Interviewer: How does a nanobody grip a helical site that mixes charged side chains, exposed backbone and small nonpolar patches? The target is a CsbD family protein from an unclassified Nitrosomonas.

Target: MGWNTVERNWKELKGKLKETWGDMTDDELNVIAGKRERLVGKIQTKYEVAKEDAERQVNAFAHDCDSC

Starting nanobody: QVQLVESGGGVVQPGRSLRLSCAASGSIKGIHSAGWYRQAPGKQRELVASIFLLNFNLNYADSVKGRFTISRDNSKNTMYLQMNSLKPEDTAVYYCYAKAFPPGTPGQEKSQEYWGQGTQVTVSS

This is the structural model for those sequences.
């Protein structure tokens, strides 16, 4: 499963993204636009966690993604 | 093999409350999310409530917001669903689940899933 699949399906994944990061707004998700590095950076700033912790959360999302 | 066991289901009148429990038979290494699904007769299984354990985000279906509360024990081997103000439309088999990182080397495999056998909740006058 590659991140390219998540990026291509970003609009369809917004519900699952909010299940994982409930504080993300639609505008914030639109700016991220499926770019992994942007998502990691936003998690770091919004949830005040280190890059490693943010990447672990992103990895969990990717492993849990049924459509990906 | 770890098993999840639900309990607390039953038959209750509308407006009453039930508390479901989900106990794990052992530790689930690498757990990242857990929650509850339900399935009513003739309908698709739907998410009721979930916890993303890496940031503790709680998520609820719109139909249960304000009425249901997901929580877990300090032991982290037991999860609960407090169901208040129950309605006939809440009638379903309720399943708890947990998801964990796949074992072994870093890979692209899907999460390991653990599911209970389900507990019946019936809300009827």
């Amino acid at each position: 499963m590659g991140w390219n699949t998540v990026e291509r399906n970003w609009k369809e994944l917004k519900g699952k993204l909010k299940e994982t990061w409930g504080d993300m707004t639609d505008d914030e998700l639109n700016v991220i636009a499926g770019k992994r590095e942007r998502l990691v950076g936003k998690i770091q700033t919004k949830y005040e966690v280190a890059k490693e912790d943010a990447e672990r959360q992103v990895n969990a999302f990717a492993h849990d993604c049924d459509s990906c | 093999q770890v098993q999840l066991v639900e309990s607390g289901g039953g038959v209750v009148q509308p407006g009453r409350s039930l508390r479901l429990s989900c106990a794990a038979s052992g530790s689930i290494k690498g757990i990242h999310s857990a929650g509850w699904y339900r399935q009513a007769p003739g309908k698709q299984r739907e998410l009721v409530a979930s916890i993303f354990l890496l940031n503790f985000n709680l998520n609820y279906a719109d139909s249960v917001k304000g009425r249901f509360t997901i929580s877990r024990d300090n032991s982290k081997n037991t999860m609960y669903l407090q169901m208040n103000s129950l309605k006939p439309e809440d009638t379903a088999v309720y399943y708890c689940y947990a998801k964990a990182f796949p074992p072994g080397t870093p890979g692209q495999e899907k999460s390991q899933e653990y599911w209970g056998q389900g507990t019946q909740v019936t809300v009827s006058s």

Designer: Its CDR2 loop lies against target T20 and Q57, while CDR1 and CDR3 meet the stretch around A60, H63 and D64. Numbering is sequential along each chain. All structures and binding effects here are computed, not measured, and may be mistaken.

Interviewer: The start is our reference, the best design so far. Binder K110 hydrogen-bonds to the backbone of target C65 and D66. Say we engineer K110→H: gain, loss, or no real change?

Designer: A large predicted loss. The mutant has no reliable placement on the target; histidine may lack lysine's reach.

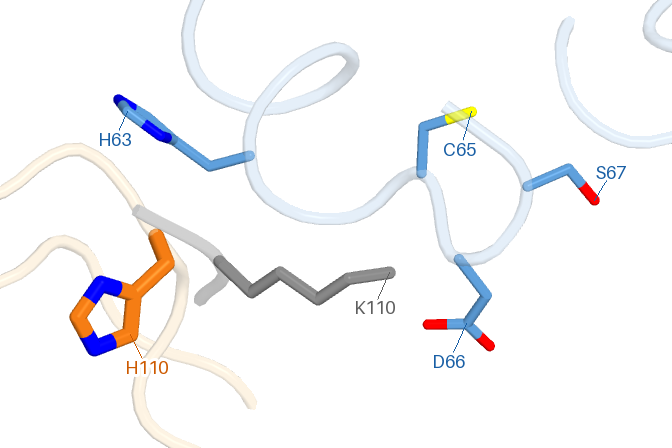
K110→H overlaid on the reference pose, with the old side chain gray, the new orange, and target H63, C65, D66 and S67 blue. Throughout, dashed lines are the polar contacts of just the one model drawn; the text counts only contacts that most of the models share.

Interviewer: Binder G107 has no steady contact, while S111 rests against target H63 and hydrogen-bonds to the H63 and D64 backbone. Which way does binding move with G107→S/S111→R?

Designer: Sharply downward, in the prediction. No clear pose emerges. Arginine may crowd the backbone pairing, though either replacement could be responsible.

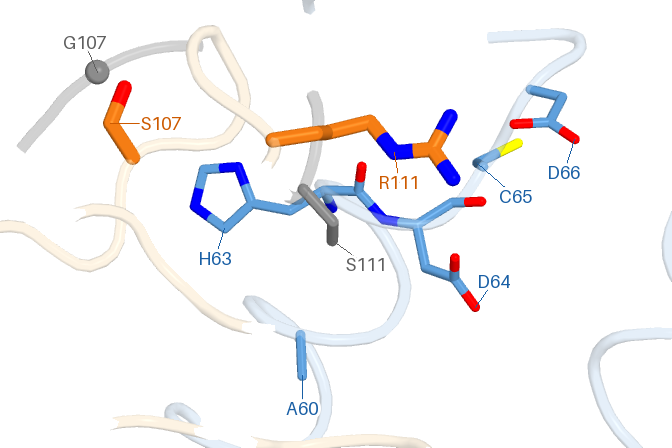
G107→S/S111→R overlaid near target H63 and D64.

Interviewer: Binder L54 lies against target R56 and Q57. Is L54→S an improvement?

Designer: No, a long predicted step backward. Its placement is uncertain; serine is probably too small and polar to cover those side chains' carbon stems.

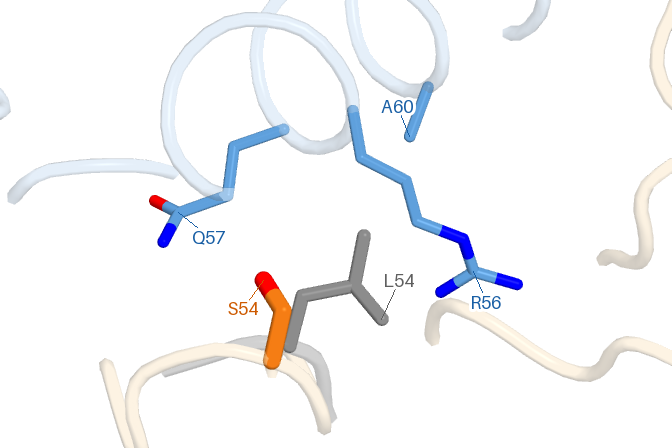
L54→S overlaid near target R56, Q57 and A60.

Interviewer: Say S111→Y replaces the serine paired with target H63. Gain, loss, or neither?

Designer: A heavy computed loss, with no dependable pose. A ring may not fit where the two backbones come so close.

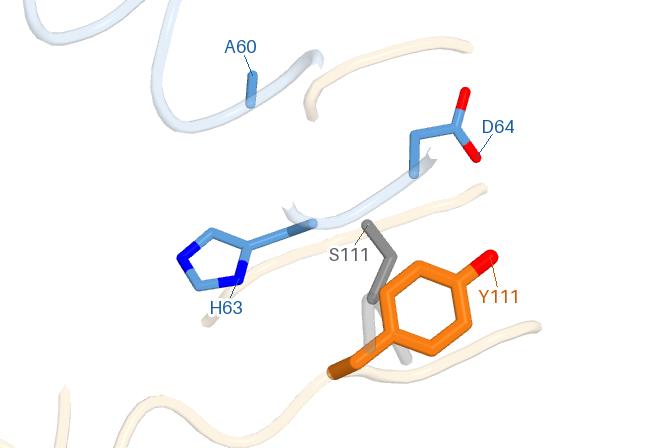
S111→Y overlaid near target A60, H63 and D64.

Interviewer: Binder N55 hydrogen-bonds to target Q57 and the T20 backbone, and binder E109 bonds through its backbone to target H63. Which direction for N55→Q/E109→K?

Designer: Steeply downward, as modelled, with contacts unresolved. Glutamine's extra carbon could misalign the bridge between helices, but the charge reversal may also matter.

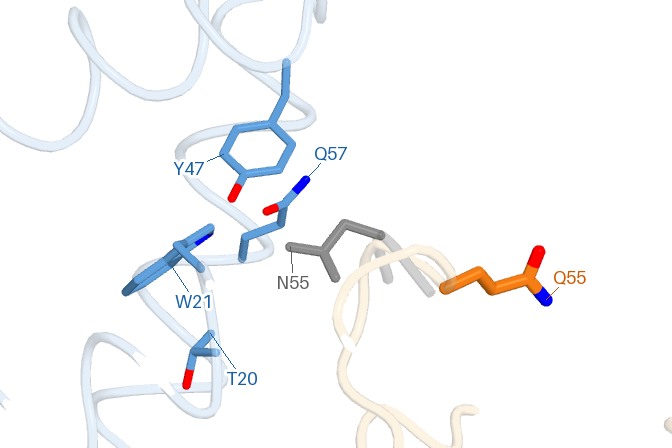
N55→Q overlaid near target T20 and Q57.

Interviewer: Binder F52 covers target T20, Q57 and A60. Binder N57 touches T20 and hydrogen-bonds to the target backbone at E19 and G22. Does F52→L/N57→L improve on the reference?

Designer: No, it is predicted to be far worse and finds no settled position. Leucine offers neither a broad ring nor side-chain hydrogen bonds, and either absence could hurt.

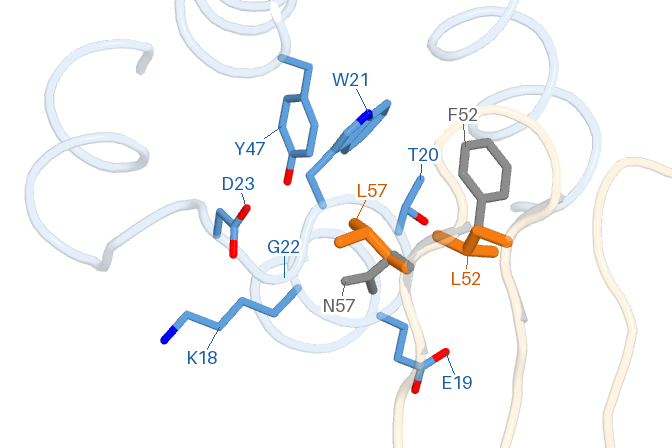
F52→L/N57→L overlaid near target E19, T20 and G22.

Interviewer: Suppose F52→R/S111→Y changes that same ring and the serine beside target H63. Gain, loss, or no change?

Designer: A large predicted loss, without a trustworthy pose. S111→Y does that alone, so arginine's effect is unknown.

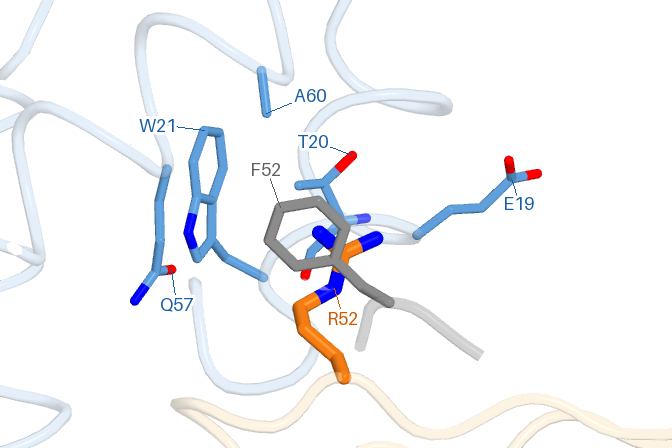
F52→R with target T20, Q57 and A60.

Interviewer: Binder S33 has no steady partner, and N55 bridges target T20 and Q57. Where does S33→R/N55→Y take binding?

Designer: Far downward, by prediction. The arrangement is unclear; tyrosine may be too bulky for the bridge, though it isn't tested alone.

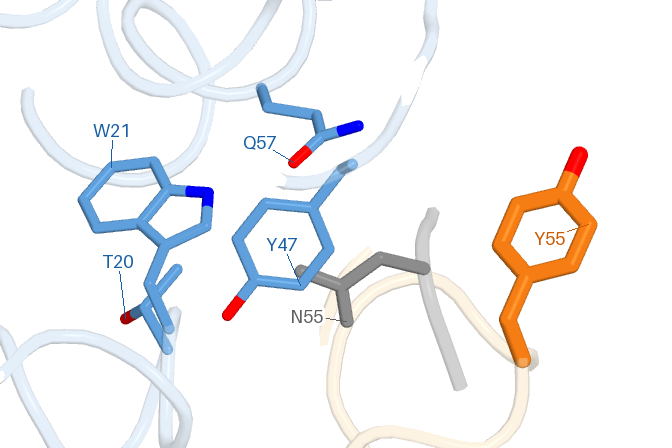
N55→Y overlaid near target T20, Y47 and Q57.

Interviewer: Binder N59 leans on target E19. Is S33→N/N59→R, which also changes that free serine, an improvement?

Designer: No, a major predicted setback. Arginine near glutamate sounds favorable, but there are no reliable contacts to explain the result.

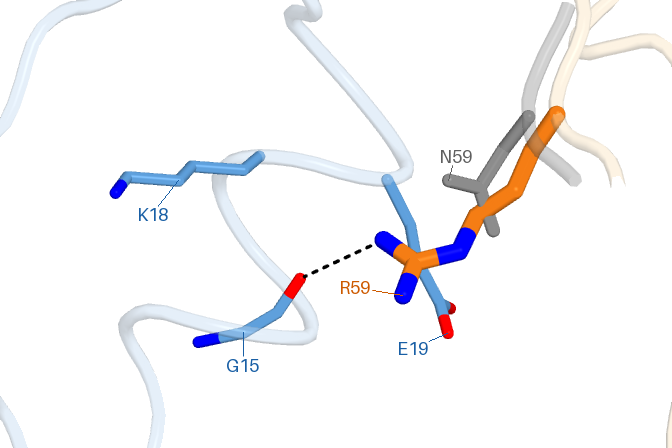
N59→R with target G15, K18 and E19.

Interviewer: Say we introduce E109→H, where the binder's backbone bonds to target H63. Gain, loss, or neither?

Designer: A large computed loss, with placement in doubt. Histidine could make the same backbone bond, so that contact doesn't explain it.

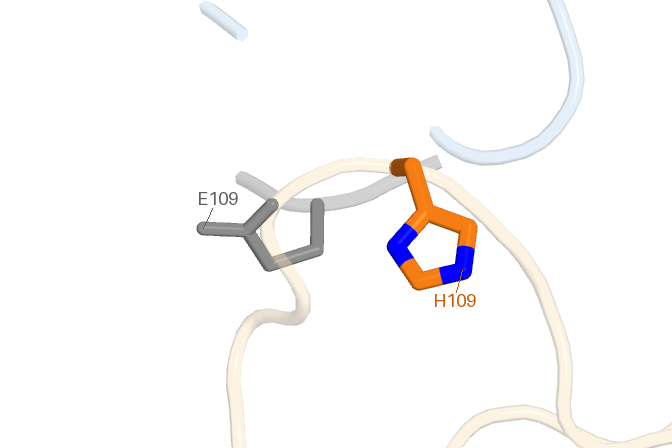
E109→H, with no target residue near enough to draw.

Interviewer: Binder F101 spreads over target R56, N59, A60 and H63. Which direction for N55→K/F101→L, which also changes the bridging asparagine?

Designer: Strongly downward in the model, with no convincing pose. Lysine cannot copy an amide's bonding and leucine covers less surface; both may contribute.

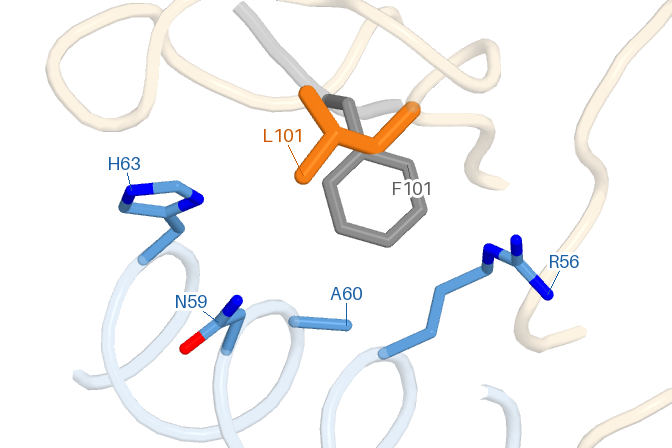
F101→L with target R56, N59, A60 and H63.

Interviewer: Is N55→S alone, between target T20 and Q57, an improvement?

Designer: No, predicted binding falls a long way. The pose is undefined, but this isolates the position: serine is probably too short to span both partners.

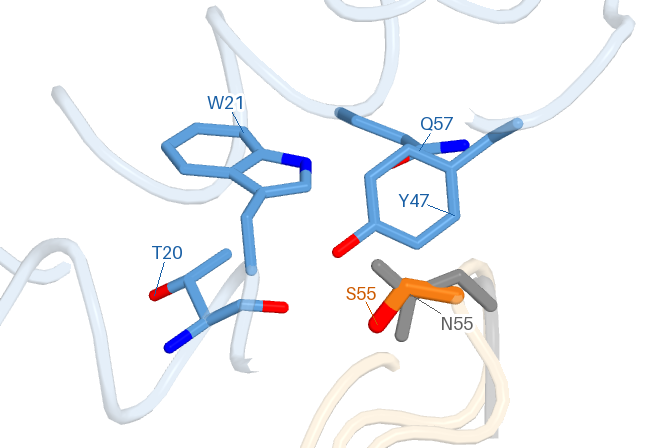
N55→S overlaid near target T20 and Q57.

Interviewer: Say L54→F/F101→W enlarges both binder residues touching target R56. Gain, loss, or no change?

Designer: A severe predicted loss. No firm placement emerges, perhaps because one or both rings crowd the helix.

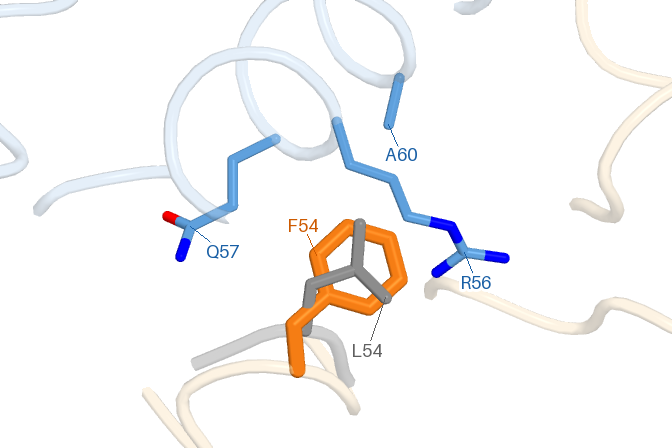
L54→F overlaid near target R56, Q57 and A60.

Interviewer: N55→Y/F101→H changes the bridge to target T20 and the ring over target A60. Which way does binding go?

Designer: Far downward, as computed, and the contacts are uncertain. Losing asparagine may be enough, since every mutant lacking N55 fares badly.

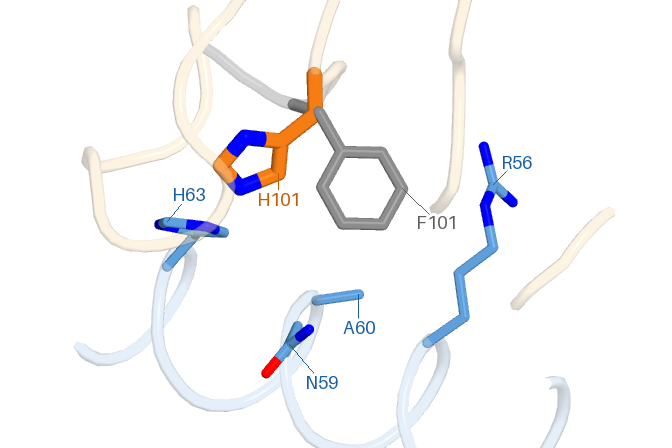
F101→H overlaid near target R56, A60 and H63.

Interviewer: S33→K/F101→D changes the unpartnered serine and the ring lying across target R56 to H63. Is it an improvement?

Designer: Yes, a large predicted improvement, and it becomes the reference. Binder K33 forms a salt bridge with target E19, and binder D101 forms one with target R56. Target D64 gains hydrogen bonds from binder H32 and S111, plus packing from S111, but loses its salt bridge to binder K99. Matching charges on both helices plausibly outweighs the lost ring, although neither replacement can be credited separately.

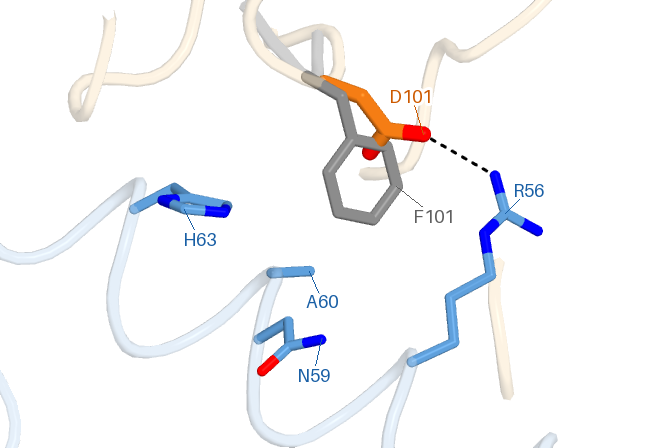
F101→D with target R56, N59, A60 and H63.

Interviewer: In this reference, binder N57 holds the target backbone at E19 and G22, and D101 pairs with target R56. Say we add N57→V/D101→E: gain, loss, or neither?

Designer: A large predicted loss, so neither is kept. V57 only grazes target E19, T20, G22 and Y47, while E101 hydrogen-bonds to target H63 instead of pairing with R56. Valine has no polar group to hold that backbone, and the longer acid may overshoot the arginine. Either could account for the drop.

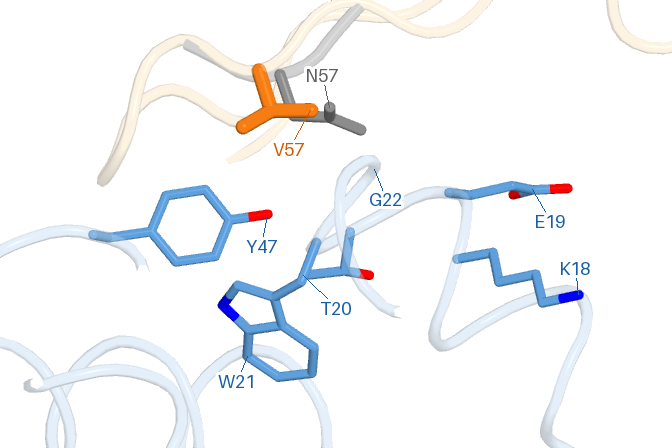
N57→V with target E19, T20, G22 and Y47.

Interviewer: Binder K33 pairs with target E19. For K33→R, what is the direction of any change?

Designer: Upward: predicted binding improves, and the replacement stays. R33 gives up E19 for a hydrogen bond to target T20 and a salt bridge with target D64. Binder N57 also gains a bond to the target's K18 backbone. Arginine keeps the charge, but its broad, forked tip probably helps by engaging both helices at once.

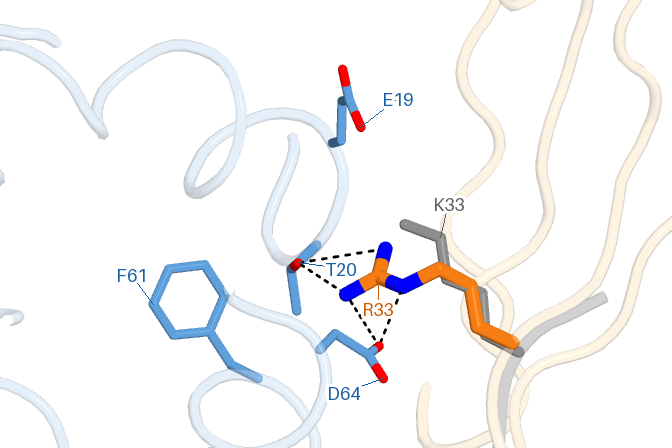
K33→R with target E19, T20, F61 and D64.

Interviewer: Which design comes out best overall?

Designer: The one carrying S33→R/F101→D relative to the start. It is predicted to bind far better, with a confidently modelled interface.

Its sequence: QVQLVESGGGVVQPGRSLRLSCAASGSIKGIHRAGWYRQAPGKQRELVASIFLLNFNLNYADSVKGRFTISRDNSKNTMYLQMNSLKPEDTAVYYCYAKADPPGTPGQEKSQEYWGQGTQVTVSS

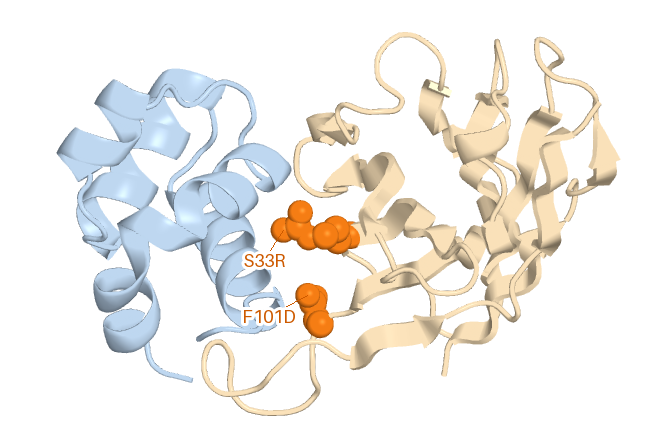
The whole final complex, with the target pale blue, the binder pale orange and the changed side chains, R33 and D101, as orange spheres.

Interviewer: What does this target want from a binder?

Designer: The predictions favor a long, positive side chain at binder position 33, preferably arginine linking target T20 and D64, together with aspartate at 101. The aspartate's role is less certain, because its salt bridge to target R56 is not among the final model's contacts.

In CDR2, they favor keeping F52 and L54 for nonpolar packing, and the amides of N55 and N57 for hydrogen bonds to the target backbone. Binder H32, K99 and a small S111 gather around target D64, with S111 also pairing with the target's H63 backbone.

They argue against bulk at binder 111, serine at 54 or 55, and histidine at 109 or 110. The case for keeping F52 and N57 is more tentative, since those positions change only alongside another replacement.